The target is a YdhG-like domain-containing protein from Actinomycetes: MSAYDQWLAEVPSELKRQKLTEILQWIQRSYPDLTVEIKWKQPMFIDPEGHFIIAFSYSKPNILVAPEGYLIEQFSEKIIAAGYSHGKKLMRIGDNQAVDYDLLSDFIETNLKVRKGTVGFWHKS

The starting design is a 64-residue minibinder: PRRSRRSRELREALERLKRALEAALDRVTGSEIDNEAEEDFKFNIIWALMKIESMIDELEEEEA

Co-folded model of the target and the binder:
């Protein structure tokens, strides 16, 4: 049983639950060294050195992607080109929008590269 | 050796703040949030909790 199975079962929209399931399983397959924990009602992926890498949640209209604010800023043009809106710390994938897995890879792989060998749960800048 | 009174008092205040914010988050579900301002606000609380936890851990290491 995955750490996020109960969290997924509580998502009320079947479409949103299916999309979140596919995302979370894809991350575990693609980045098997990451661990996932449920913290403050969010699945969070953490690398072997204890760094936060990416987290997911949802709202009524959206899946919410939290890769860290510096990555939102760095990839802002790609986020907009994919058709997504974003705030300073969140990217929003609407229920009618396809998930852009290349963009998720950009977030995850860039954070892993930047954080390698550093200390602390969060990126410091 | 004992940490300063100020350091212990800060850690205890942060733990109280952490518990209050966690209680607030328990009352909010994702399906009830339907606008970007509330999405951002909820995540800012979560961000603060992660920062608070890191600070508590650092202060606990200094006390050990």
């Amino acid at each position: 049983m995955s750490a996020y199975d109960q969290w997924l079962a509580e998502v009320p929209s079947e479409l949103k639950r299916q999309k979140l399931t596919e995302i979370l399983q894809w991350i575990q397959r693609s980045y098997p060294d990451l661990t996932v924990e449920i913290k403050w009602k969010q699945p969070m992926f953490i690398d072997p050195e204890g760094h936060f890498i990416i987290a997911f949640s949802y709202s009524k209209p959206n899946i919410l992607v939290a890769p860290e604010g510096y990555l939102i800023e760095q990839f802002s043009e790609k986020i907009i080109a994919a058709g997504y809106s974003h705030g300073k710390k969140l990217m929003r994938i609407g229920d009618n929008q396809a998930v852009d897995y290349d963009l998720l890879s950009d977030f995850i792989e860039t954070n892993l590269k930047v954080r390698k060998g550093t200390v602390g749960f969060w990126h410091k800048s | 050796p004992r940490r300063s009174r100020r350091s212990r008092e800060l850690r205890e205040a942060l733990e109280r703040l952490k518990r209050a914010l966690e209680a607030a988050l328990d009352r909010v579900t994702g399906s009830e949030i339907d606008n970007e301002a509330e999405e951002d606000f909820k995540f800012n609380i979560i961000w603060a909790l992660m920062k608070i936890e890191s600070m508590i851990d650092e202060l606990e290491e200094e006390e050990a």

Two binder helices and their connecting loop meet a site made of strands and loops. The target offers a hydrophobic patch at Trp40, Met44, Phe121 and Trp122, a polar pair in Ser59 and Asn62, and basic residues including Lys39, Lys60, Lys89 and Arg92.

All structures and binding effects here are computed rather than measured. Each step modifies the parent, the best design so far.

## Step 1: D40K and M50S

Binder Asp40 forms a salt bridge with target Arg92, and Met50 lies against the hydrophobic patch. Modeling suggests that these mutations loosen binding, so the parent stays. No reliable pose emerges; charge repulsion and lost packing are both plausible causes.

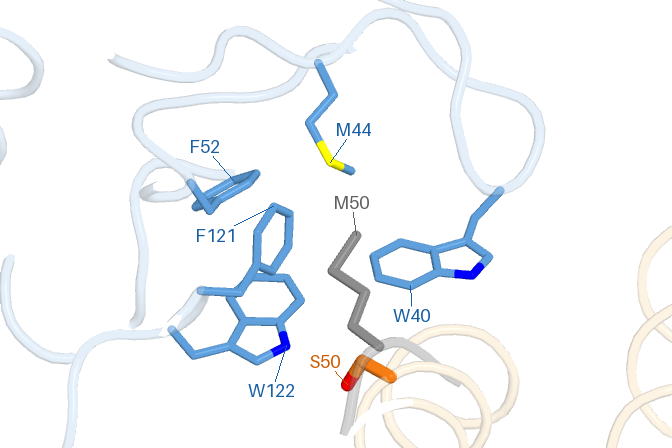
M50S, with the old side chain gray, the new one orange, and target Trp40, Met44, Phe52, Phe121 and Trp122 blue. Throughout, dashed lines are the polar contacts of just the one model drawn; a bond that most other predictions lack is treated as absent in the text.

## Step 2: M50T

Binder Met50, which touches target Trp40, Met44, Phe121 and Trp122, now changes alone. My read of the prediction is a probable gain in affinity, and M50T carries forward. Threonine gives up Met44, keeps the aromatic contacts and hydrogen-bonds to Trp122. Its hydroxyl and methyl groups may suit a spot offering both bonding and packing.

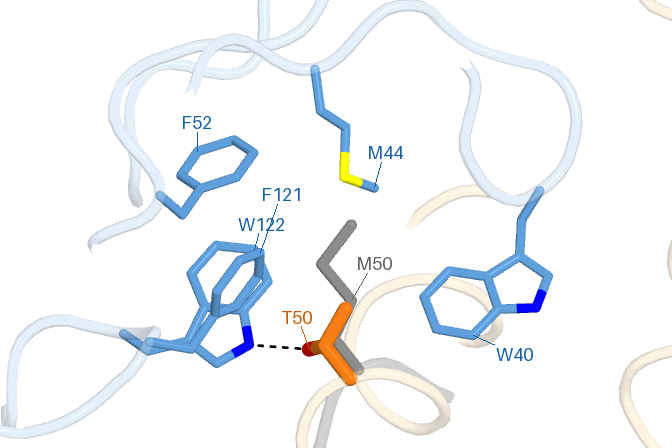
M50T beside target Trp40, Met44, Phe121 and Trp122.

## Step 3: L25S and S31T

Binder Leu25 rests on target Trp40, and loop residue Ser31 on target Pro12. With both mutations introduced, predicted binding declines, and neither is kept. Thr31 still meets Pro12, but Ser25 has no stable contact, and binder Trp47 leaves target Lys89. Lost hydrophobic cover on Trp40 may contribute.

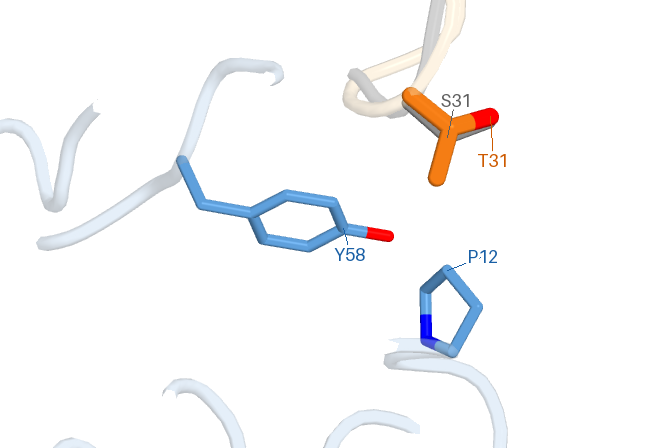
S31T beside target Pro12 and Tyr58.

## Step 4: G30V and I46V

Binder Gly30 shares a backbone hydrogen bond with target Lys60, while Ile46 in helix 2 touches target Trp40. The variant is predicted to engage the target far more strongly and becomes the parent. Val30 trades the backbone bond for packing against target Tyr58. Val46 keeps Trp40 and adds target Gln42, which also gains a hydrogen bond from binder Lys42. Either valine could be improving the fit.

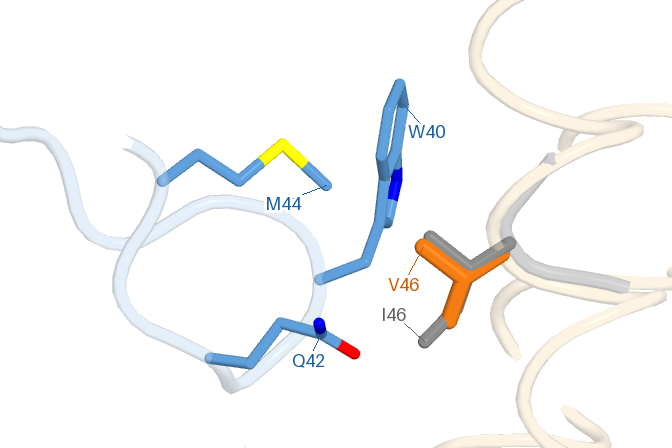
I46V beside target Trp40, Gln42 and Met44.

## Step 5: I33T and K51Q

Binder Ile33 leans on target Ser59 and bonds to the Lys60 backbone; binder Lys51 touches target Trp122. The computed result is a much poorer binder, which is dropped. Thr33 keeps the bond but loses Ser59, while Gln51 still touches Trp122. The Val30 and Lys42 contacts from step 4 disappear as others form, suggesting an unfavorable shift around the loop.

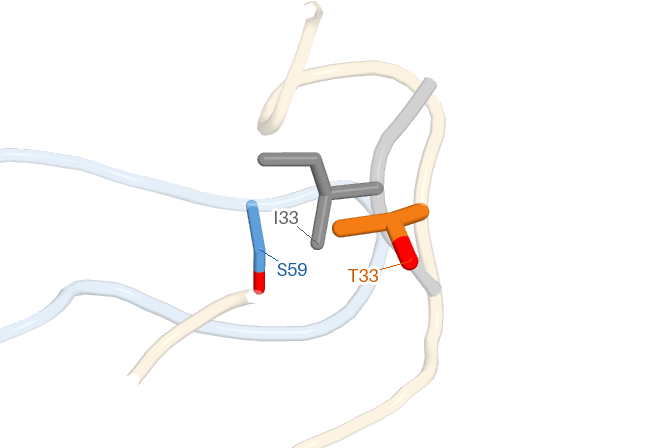
I33T beside target Ser59.

## Step 6: E39Y and N44E

Binder Glu39 hydrogen-bonds to target Ser59 and Asn62, touches Leu64 and pairs with Arg92. Binder Asn44 bonds to target Lys89. The substitutions sharply reduce predicted affinity and are discarded. The variant cannot be placed reliably, but tyrosine is unlikely to reproduce the carboxylate's network.

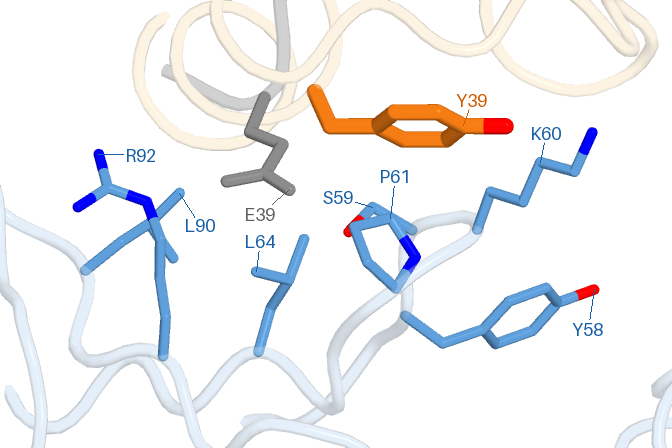
E39Y beside target Ser59, Leu64 and Arg92.

## Step 7: E39Y and L49Q

The same replacement of binder Glu39 now accompanies a mutation of Leu49, which rests on target Trp40. Modeling suggests much looser binding, and the parent stands. The pose is again uncertain. Suspicion falls on the shared E39Y, although it is never tested alone.

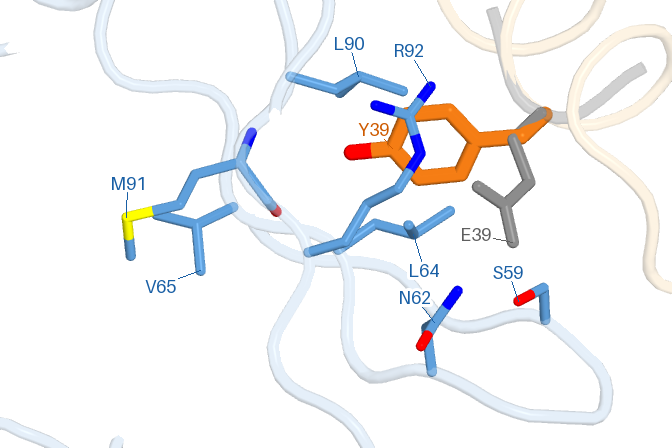
E39Y laid onto the parent's pose, beside target Ser59, Asn62, Leu64 and Arg92.

## Step 8: D26R

Binder Asp26 in helix 1 only grazes target Lys41. I read the prediction as probably no real difference, so aspartate stays. Arginine also grazes Lys41, perhaps too lightly for the reversed charge to matter.

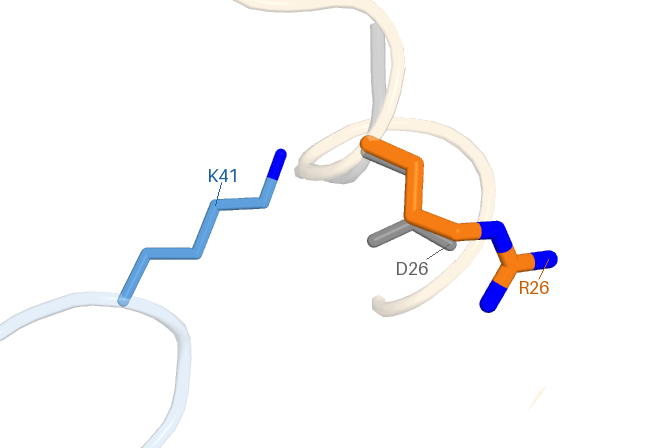
D26R beside target Lys41.

## Step 9: W47F and L49G

In binder helix 2, Trp47 contacts target Lys89 and Trp122, and Leu49 contacts target Trp40. When both mutations enter the parent, predicted binding improves, and both are kept. Phe47 retains both partners, while Gly49 scarcely reaches Trp40. That ring gains packing from binder Leu21 and a hydrogen bond from Glu53, and binder Asp26 forms a salt bridge with target Lys41. Less bulk may let the helices settle, though neither mutation is isolated.

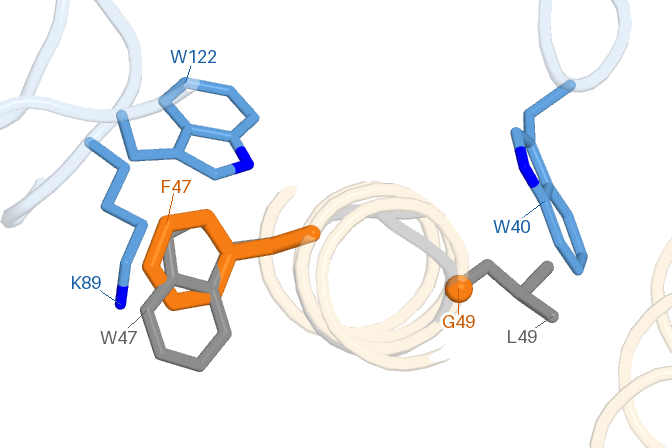
W47F and L49G beside target Trp40, Lys89 and Trp122.

## Step 10: E22K and S54T

Binder Glu22 lies against target Trp40, and Ser54 brushes target Phe121. The variant is expected to be on par with the parent, which stays. Both contacts persist, suggesting that packing at position 22 depends little on charge.

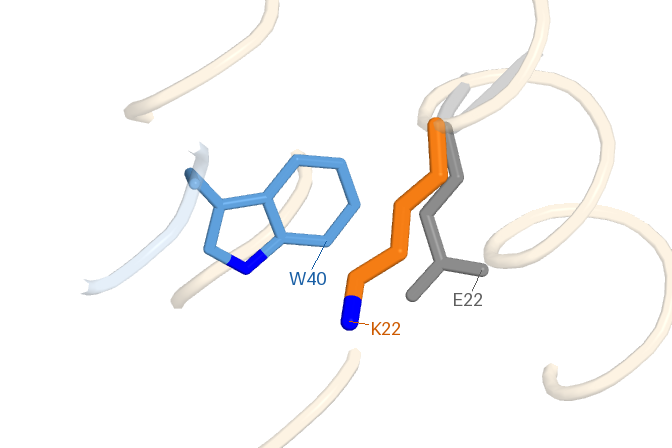
E22K beside target Trp40.

## Step 11: L25F

Binder Leu25 now contacts target Trp40 and Lys41. The substitution reduces predicted affinity and is dropped. Phenylalanine keeps both partners and adds a backbone hydrogen bond with Lys41, while binder Lys42 bonds to target Ser57. These contacts do not explain the loss.

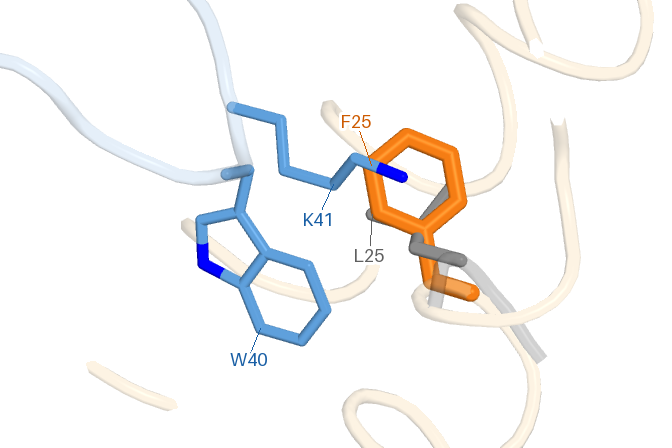
L25F beside target Trp40 and Lys41.

## Step 12: K51R

Binder Lys51 lies along target Trp122. The modeled complex suggests essentially unchanged binding, and lysine remains. Arginine only skims the ring, so this contact probably contributes little.

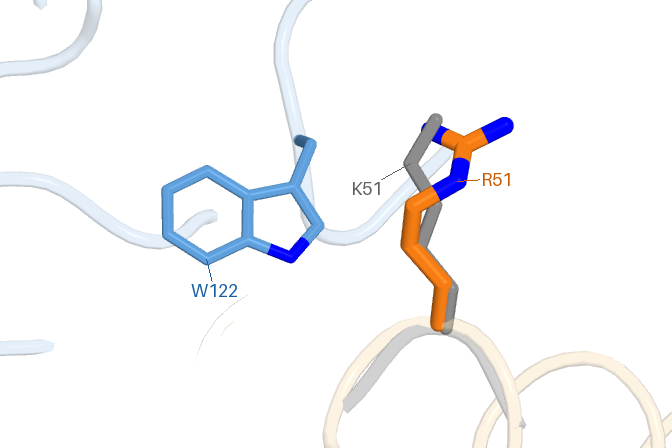
K51R beside target Trp122.

## Step 13: I33P and T50M

Binder Ile33 meets target Ser59 and Lys60; Thr50 touches target Phe121 and hydrogen-bonds to Trp122. My read of the model is a probable loss in affinity, so neither mutation advances. Pro33 retains the backbone bond but loses Ser59, and the loop's contacts rearrange. Met50 packs more widely but lacks the hydrogen bond. This agrees with step 2, though proline may also cost something.

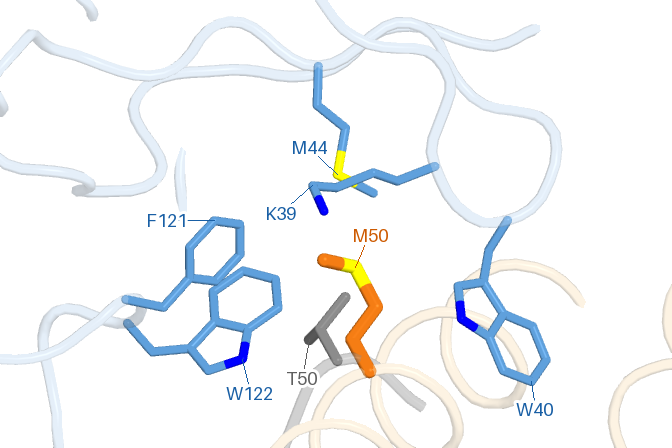
T50M beside target Lys39, Trp40, Met44, Phe121 and Trp122.

## Step 14: S31E and E53M

Binder Ser31 touches target Pro12, while Glu53 forms a salt bridge with target Lys39 and a hydrogen bond with Trp40. With these mutations, computed binding declines, and the parent stays. Glu31 keeps Pro12, and Met53 retains only packing on Trp40. The missing polar bonds are a plausible cause.

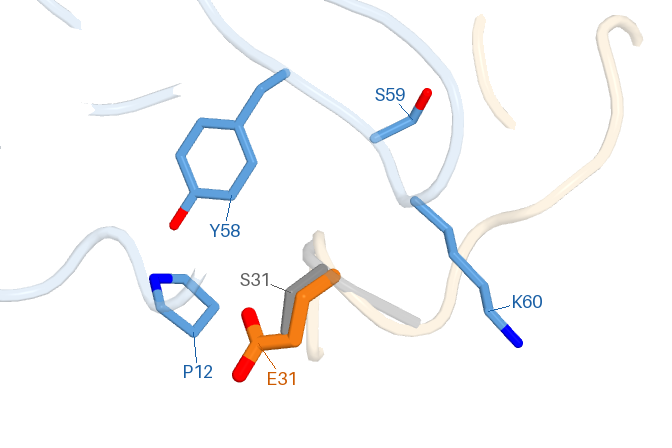
S31E beside target Pro12, Tyr58, Ser59 and Lys60.

## Step 15: E39D and E53K

Binder Glu39 and Glu53 pair with target Arg92 and Lys39, respectively. The variant is predicted to engage the target far less strongly and is set aside. It has no dependable pose. Aspartate may be too short for the network at position 39, and the new lysine may repel target Lys39.

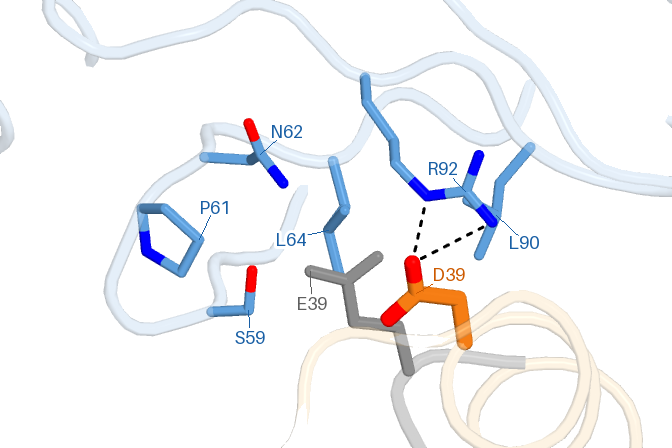
E39D beside target Ser59, Asn62, Leu64 and Arg92.

## Step 16: F43I

Binder Phe43 sits against target Ala66, Lys89 and Leu90. F43I is modeled as a poorer binder, so phenylalanine stays. Isoleucine loses Lys89, and binder Glu36 loses its backbone hydrogen bond with target Arg92. Despite new contacts elsewhere, the ring probably spans this surface better.

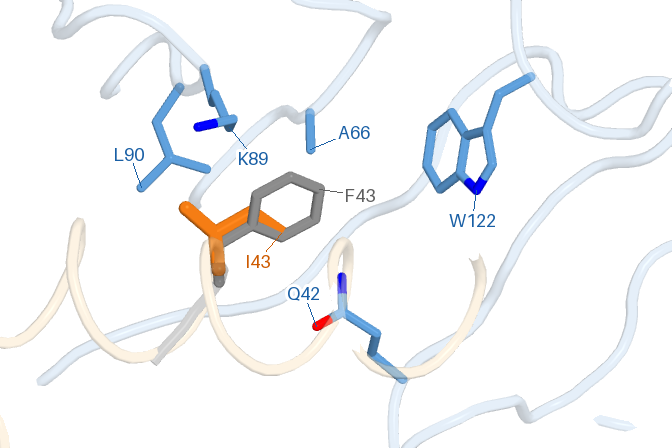
F43I beside target Ala66, Lys89 and Leu90.

## Step 17: L21F and E36L

Binder Leu21 touches target Trp40, and Glu36 meets target Arg92 through packing and a backbone hydrogen bond. The substitutions reduce predicted affinity and are not kept. Both packing contacts survive, but the backbone bond goes, as does binder Asn44's bond to target Lys89. Those losses may outweigh a new bond from binder Lys42 to target Ser57.

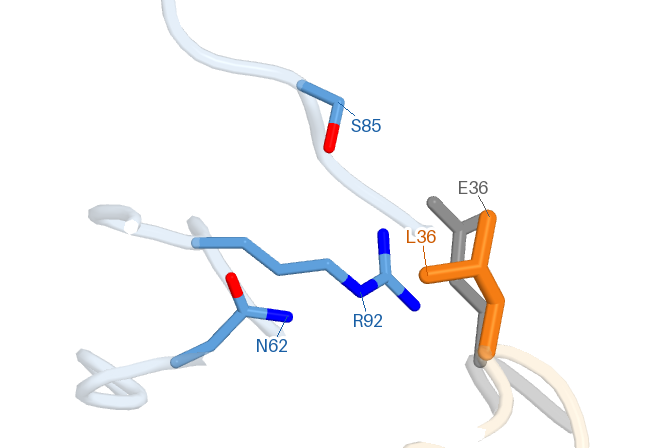
E36L beside target Asn62, Ser85 and Arg92.

## What the predictions favor

The best design carries G30V, I46V, W47F, L49G and M50T. It is predicted to bind far better than the start, with a confidently modeled interface.

Final sequence: PRRSRRSRELREALERLKRALEAALDRVTVSEIDNEAEEDFKFNIVFAGTKIESMIDELEEEEA

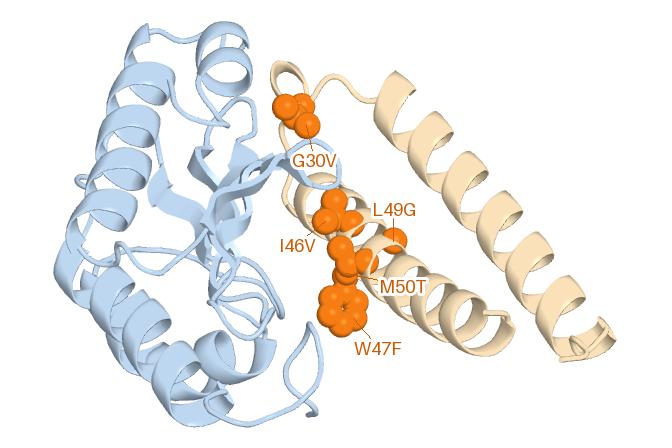
The final complex, with the target pale blue, the binder pale orange and side chains that differ from the start as orange spheres.

In binder helix 2, the predictions favor Phe43 across target Ala66, Lys89 and Leu90, and a small hydrogen-bonding Thr50 against target Trp122. In helix 1, they prefer leucine to phenylalanine at position 25, beside target Trp40. Single mutations support each of these choices.

Paired mutations give less direct support for binder Glu39 among target Ser59, Asn62 and Arg92, for acidic side chains at 36 and 40 near that arginine, and for Glu53 opposite target Lys39. They also favor hydrophobic Val30 and Ile33 in the binder loop, and less bulk at 46, 47 and 49. Positions 22, 26 and 54 tolerate the changes tried, and 51 accepts arginine.

The predictions argue against shortening or enlarging binder Glu39, placing positive charge opposite target Arg92 or Lys39, and giving up the hydrophobic packing at binder positions 25 and 33.